Researcher: The target is 50S ribosomal protein L7 from an Acholeplasmataceae bacterium: MNRSKVLGYLGLARRANRLIAGSDAALWALSQGKARLVFIASDAARNTVNKFANKCHASNVPMINEYSSEELSKAIGKTLCKVLTVTDRGFSQAILGQLNGGIK

The starting nanobody, numbered sequentially along its chain, is: QVQLVESGGGLVQAGDSLTLSCAASGRTSSISGVGWFRQHPGKEREFVASIYFSLGLLYYADSVKGRFTISRDDVKNMVYLQMNSLKPEDTAVYYCAAQVNLIITRPPENYDYWGQGTQVTVSS

Backbone model:
Amino acid sequence: MNRSKVLGYLGLARRANRLIAGSDAALWALSQGKARLVFIASDAARNTVNKFANKCHASNVPMINEYSSEELSKAIGKTLCKVLTVTDRGFSQAILGQLNGGIK
Amino acid sequence: QVQLVESGGGLVQAGDSLTLSCAASGRTSSISGVGWFRQHPGKEREFVASIYFSLGLLYYADSVKGRFTISRDDVKNMVYLQMNSLKPEDTAVYYCAAQVNLIITRPPENYDYWGQGTQVTVSS
């Protein structure tokens, strides 16, 4: 259930223009301090995962590597999406709160 | 540069509780999170639970949610797995693992350091 809620929030964030798709967009958002939460597809290449893990860590932005490209793409009504960036703190906190152990 | 040591495993009866400990030493300030994994005989390691320090976020596999609790003692550099209502299917070698870069994840490939494991056996 929490899985579908997280993916639902991605759809809402997309429609609210609080989510951007793509690797270049994510790197831009990270460099500008606009990224709040980054999703990297679980089926992304290892080098891509490591690159974004390093960039997100340096920028103090949480990264989720849990959902397939198919799941992420379907959630935002697109195809072939492997990188999504949430740019809004409110959506970011809502998503993190839906992970099944909760925030302490 | 980080060493992890699990302890607290053993033989228990179904319905019992057990607490596993993960002690970290070395460059522990570089660790952003700790996960517990388990490996059943003849199977691949599976995710059990994780804790992400800066977020205060806890994450559980569905099979253990409500029975297991992951926690951290910041002062002692210890992470714990409290296992309640143990079942024979919980029998496995349990590993703790640590990550430097914070990645909210279940796959073990995102963890940088691993302990040697501790056996938990739950008899019926």

Modeller: All structures and affinity changes here are predictions, with no experimental measurements behind them.

Researcher: What does the binder replacement Leu58Asn do? This CDR2 leucine packs on target Gly101 and Lys104, and hydrogen-bonds to Gly101 through its backbone.

Modeller: Predicted affinity falls, so the starting design remains the parent sequence, the best so far. Asn58 keeps that bond and adds one to target Asn100, but loses the packing. An extra polar contact apparently cannot make up for leucine's nonpolar surface.

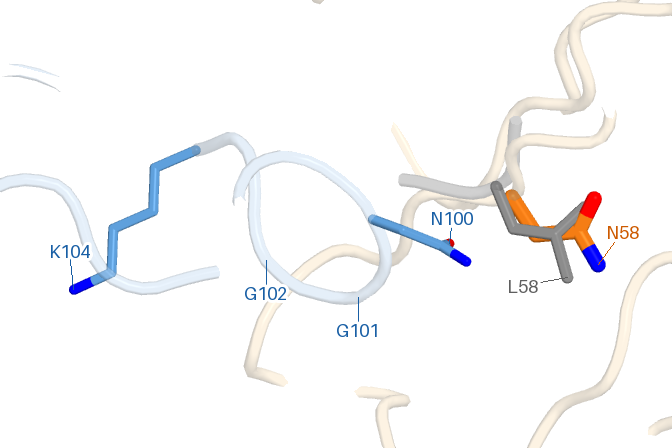
Leu58Asn near target Asn100, Gly101, Gly102 and Lys104, with the old side chain gray, the new one orange and target residues blue. Dashes in these pictures mark polar contacts in a single prediction; only those that persist from model to model count as bonds in the text.

Researcher: And Leu55Asn with Leu102Tyr? These binder leucines, in CDR2 and CDR3, both rest against target Pro62.

Modeller: Predicted affinity falls sharply. The mutant has no reliable modelled placement, so its contacts cannot be read. Disturbing the nonpolar cover over the proline may matter, but neither replacement is isolated.

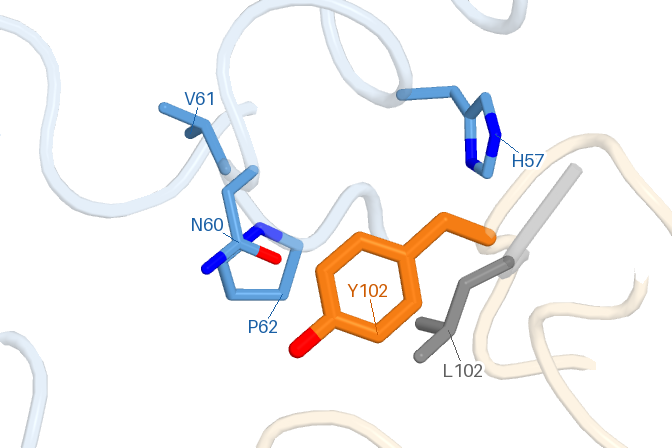
Leu102Tyr near target His57, Asn60, Val61 and Pro62.

Researcher: Suppose Leu55Asn is paired with Leu102Ile, changing the same neighbours of target Pro62?

Modeller: Again predicted affinity falls steeply, and the pose is uncertain. Keeping position 102 aliphatic does not rescue the pair, though either replacement could be responsible.

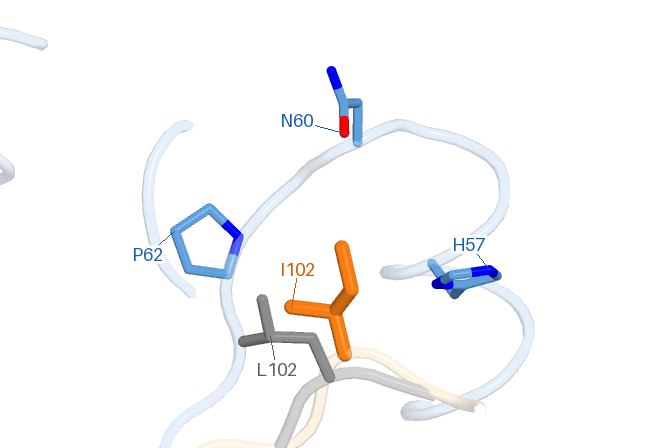
Leu102Ile laid onto the parent's pose, near target His57, Asn60 and Pro62.

Researcher: What about Ile104Leu with Thr105Ser in CDR3? Ile104 makes backbone hydrogen bonds with target Met63 and Asn65 and packs on Ile64 and Leu99. Thr105 bonds to the Asn65 backbone.

Modeller: This mutant's predicted affinity falls. Leu104 retains the Met63 bond and Ile64 packing but loses the others, while Ser105 only grazes the target. Isoleucine's branching near the backbone favors an extended strand, so leucine may loosen the pairing, though the two effects are not separated.

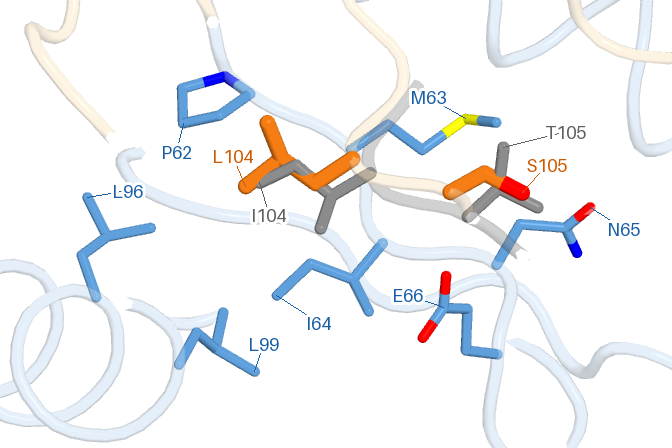
Ile104Leu and Thr105Ser near target Met63, Ile64, Asn65 and Leu99.

Researcher: How does Leu102Pro fare alone, replacing a binder contact with target Pro62?

Modeller: There is a large fall in predicted affinity, with no dependable pose. Proline restricts the backbone and lacks an amide hydrogen, which could distort CDR3 just before its paired stretch.

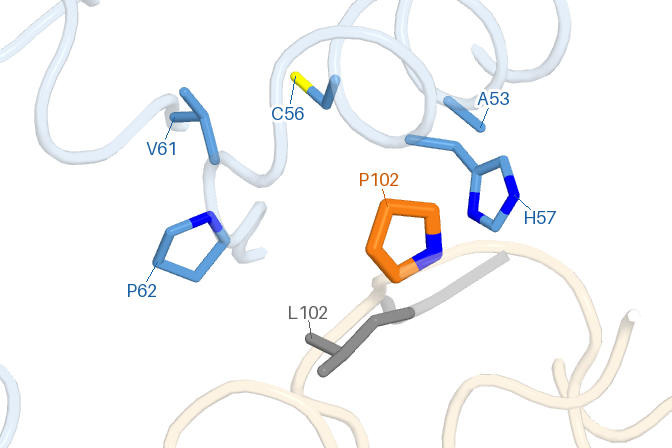
Leu102Pro near target Ala53, Cys56, His57, Val61 and Pro62.

Researcher: Take Tyr59Leu with Asn101Val. In CDR2, Tyr59 packs on and hydrogen-bonds to target Glu66. In CDR3, Asn101 lies against target Ala53 and His57 and bonds to Asn54.

Modeller: Predicted affinity rises, and this mutant becomes the parent sequence. Leu59 packs on target Leu99, while Val101 keeps the Ala53 and His57 contacts. Both old hydrogen bonds go, as do binder Thr105's bond and Ile104's packing on Leu99. Nonpolar side chains probably suit these helix surfaces and cost less to remove from water, but the credit belongs to the pair.

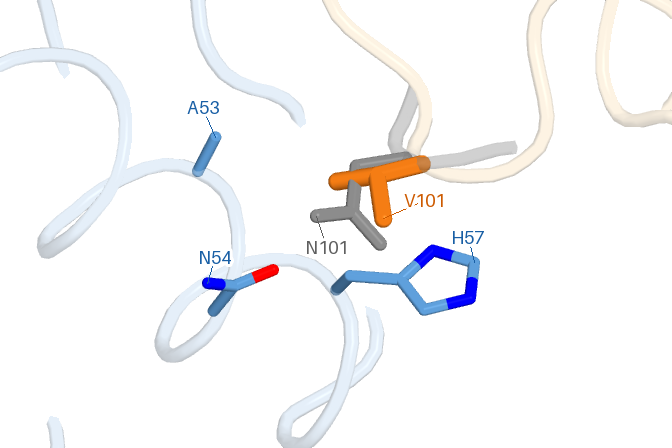
Asn101Val near target Ala53, Asn54 and His57.

Researcher: What happens with Arg106Trp? This CDR3 arginine meets target Glu66 through packing, a backbone hydrogen bond and a salt bridge.

Modeller: Predicted affinity falls. Trp106 keeps the bond and packing and also reaches target Met1, but cannot form the salt bridge. Charge pairing seems worth more here than aromatic bulk.

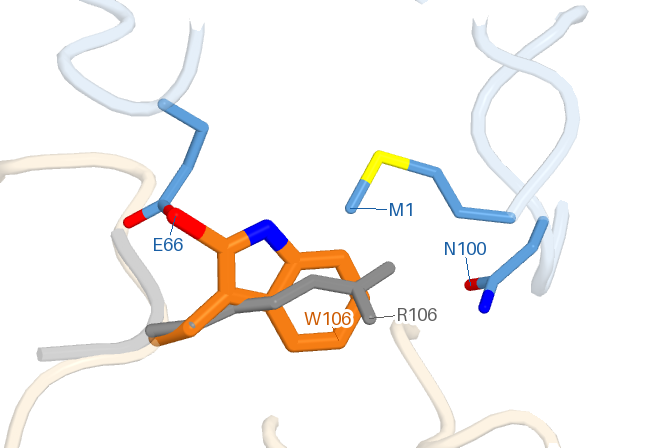
Arg106Trp near target Met1, Glu66 and Asn100.

Researcher: And Gly56Leu with Asn110Ser? Gly56 in CDR2 just brushes target Asn100, while Asn110 in CDR3 hydrogen-bonds to target Arg46 and Asn65.

Modeller: Predicted affinity is about unchanged, and the parent sequence stays. Leu56 gains a backbone bond to Asn100 and binder Thr105 engages Asn65, but the shorter Ser110 makes no lasting contact. Gains and losses may cancel.

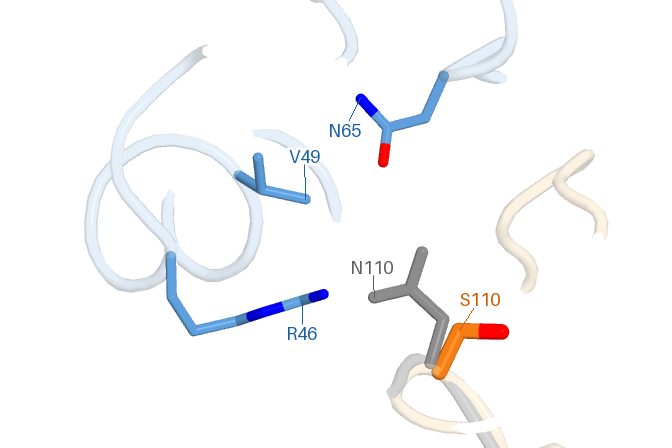
Asn110Ser near target Arg46, Val49 and Asn65.

Researcher: What does Leu102Ile do by itself? In this parent sequence, Leu102 only skims target His57.

Modeller: Predicted affinity falls heavily. Ile102 lightly touches His57 and Met63, and its binder neighbours even gain packing, so contacts do not explain the result. Since every mutant altering this position fares badly, leucine may be supporting the loop's shape.

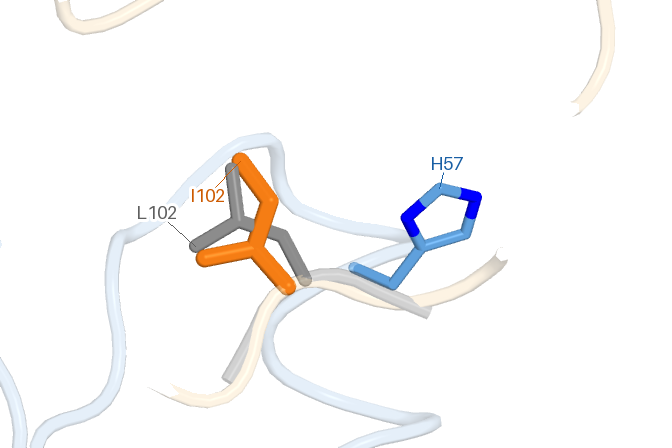
Leu102Ile near target His57.

Researcher: Consider Leu58Ile with Val101Ala. Binder Leu58 now makes backbone bonds with target Asn100 and Gly101 and packs on Gly102. Binder Val101 sits on target Ala53 and His57.

Modeller: Together they make predicted affinity fall. Ala101 keeps both contacts, but Ile58 hardly reaches its former partners, and CDR3 gains contacts without compensating. Isoleucine's shape may fit the target's tail poorly, although the smaller alanine could also contribute.

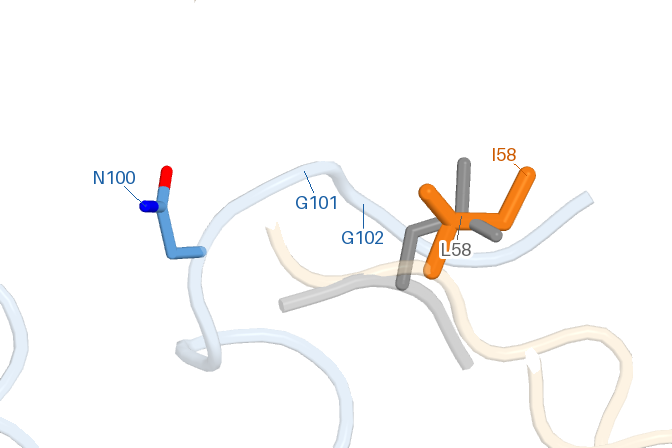
Leu58Ile near target Asn100, Gly101 and Gly102.

Researcher: How about Val100Asn? This CDR3 valine makes only glancing contact with target His57.

Modeller: The result is a fall in predicted affinity. The asparagine is equally peripheral, yet binder Leu58 loses its bond to target Asn100. The effect may be indirect, through the arrangement of the loops.

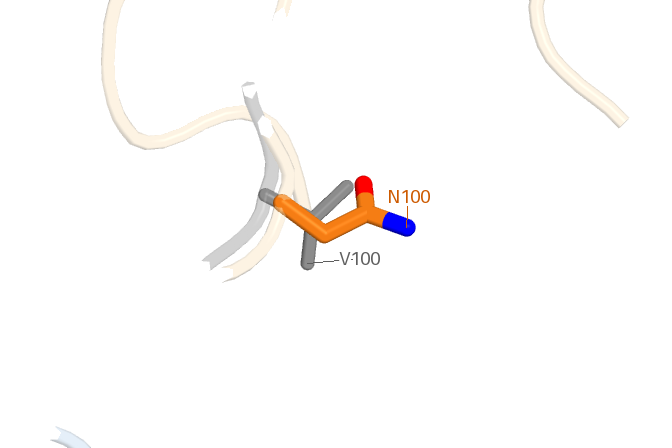
Val100Asn, with no target residue close enough to be drawn.

Researcher: And Leu55Ile with Arg106Glu? Binder Leu55 packs on target Pro62, and binder Arg106 forms the salt bridge with target Glu66.

Modeller: Predicted affinity falls for this pair. Ile55 scarcely meets Pro62, and Glu106, while keeping its backbone bond and packing, puts a negative charge beside Glu66. Repulsion would fit the earlier loss with tryptophan, but weaker proline packing may share the blame.

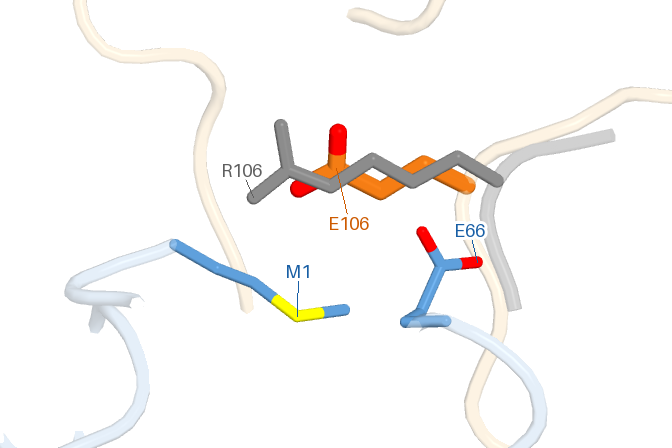
Arg106Glu near target Met1 and Glu66.

Researcher: What if binder Val100, at the edge of target His57, takes a larger side chain with Val100Tyr?

Modeller: Predicted affinity falls here too. The ring finds no substantial contact, and binder Leu58 again loses its bond to target Asn100. With both asparagine and tyrosine disfavored, a compact nonpolar residue may best support the loops.

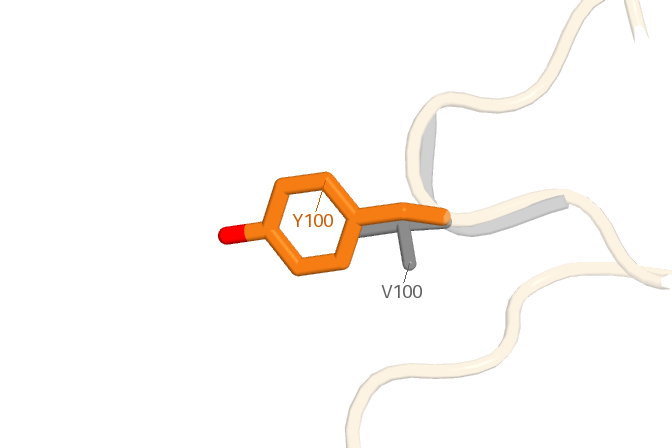
Val100Tyr, with no target residue close enough to be drawn.

Researcher: What about Pro107Asn? This CDR3 proline has no persistent contact with the target.

Modeller: Predicted affinity rises, making this the parent sequence. Asn107 only brushes target Arg46, but binder Glu109 now forms a salt bridge with that arginine. Removing proline's constraint plausibly lets the loop bring the charges together.

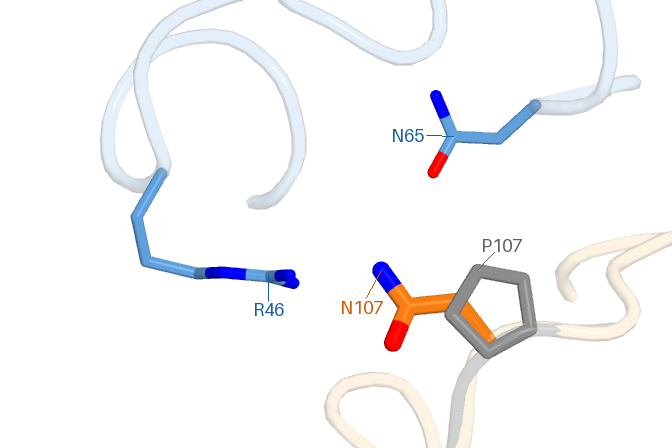
Pro107Asn near target Arg46 and Asn65.

Researcher: And Thr105Ser alone? Binder Thr105 currently just grazes target Asn65 and Glu66.

Modeller: Another rise in predicted affinity follows, and the replacement is carried forward. Ser105 packs on Asn65 and hydrogen-bonds to its backbone. Dropping the methyl group may let the hydroxyl approach more easily. The earlier fall could therefore reflect Ile104Leu or the different parent sequence.

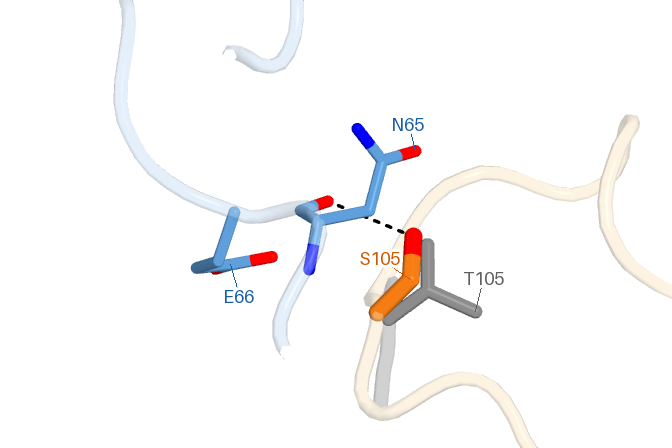
Thr105Ser near target Asn65 and Glu66.

Researcher: How does Leu58Asn with Ile104Met fare? Binder Leu58 bonds to target Asn100 and Gly101 and packs on Gly102. Binder Ile104 pairs with the target's Met63 and Asn65 backbone and packs on Ile64.

Modeller: Predicted affinity falls. The backbone bonds survive and Met104 adds packing on target Pro62, Met63 and Leu96, but Asn58 loses Gly102. Leu58Asn was already unfavorable alone, so methionine's own effect remains unclear.

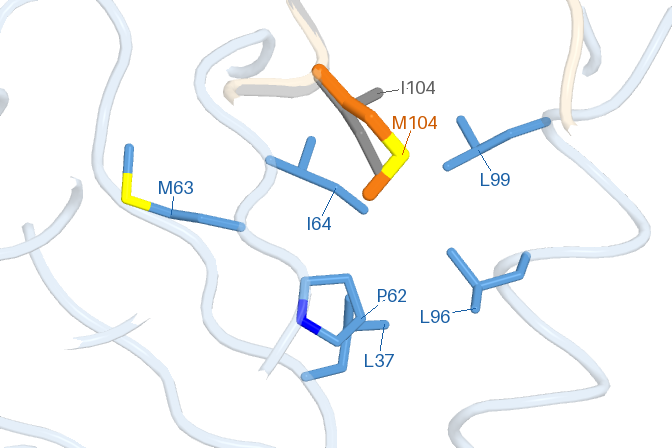
Ile104Met near target Pro62, Met63, Ile64, Leu96 and Leu99.

Researcher: What does Leu57Phe do? This CDR2 leucine packs on target Leu99 and Asn100.

Modeller: Predicted affinity falls a long way. Phe57 packs on target Leu96 and Leu99, but binder Leu58 loses its Asn100 bond and Ser105 loses its hold on target Asn65. The bulkier ring probably shifts both loops.

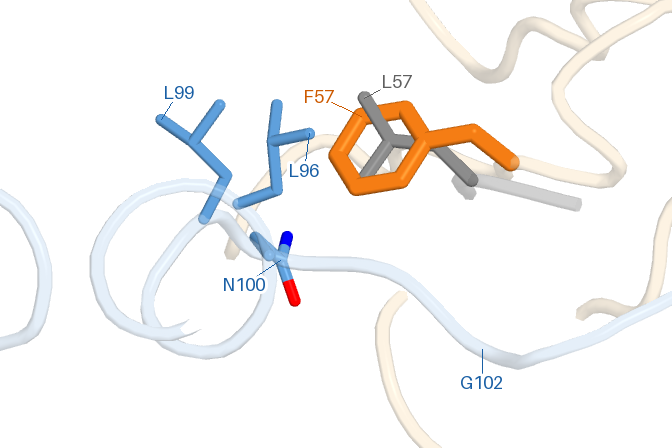
Leu57Phe near target Leu96, Leu99, Asn100 and Gly102.

Researcher: Which design is best overall?

Modeller: The one carrying Tyr59Leu, Asn101Val, Thr105Ser and Pro107Asn has a confidently modelled interface and far higher predicted affinity than the start: QVQLVESGGGLVQAGDSLTLSCAASGRTSSISGVGWFRQHPGKEREFVASIYFSLGLLLYADSVKGRFTISRDDVKNMVYLQMNSLKPEDTAVYYCAAQVVLIISRNPENYDYWGQGTQVTVSS

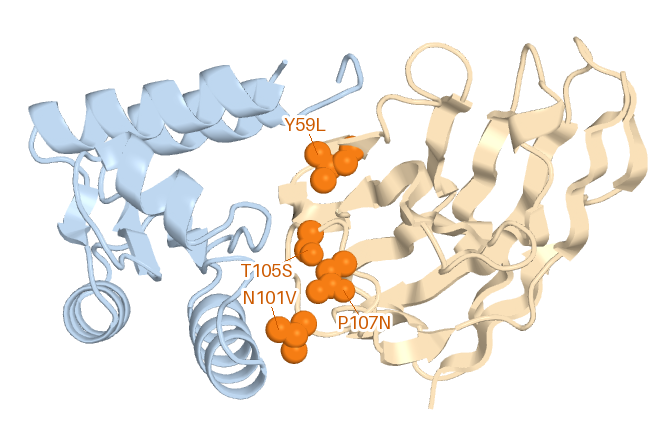
The final complex, with the target pale blue, the binder pale orange and side chains that differ from the start as orange spheres.

Researcher: So what does this target want from a binder?

Modeller: The predictions favor a CDR3 that pairs with the target's Met63 to Asn65 backbone through Ile104, with a small hydroxyl at 105. Nonpolar Val101 and Ile103 cover target Ala53, His57 and Met63. Opposite charges match binder Arg106 to target Glu66 and binder Glu109 to target Arg46, apparently helped by asparagine rather than proline at 107. Binder Asn110 adds hydrogen bonds to Arg46 and Asn65.

In CDR2, they favor leucines at 55, 57, 58 and 59, against target Pro62 and the stretch from Leu99 to Gly102. They disfavor an aromatic ring at 57, asparagine at 58, losing the positive charge at 106, and replacing binder Val100 or Leu102, even though those two make little direct contact.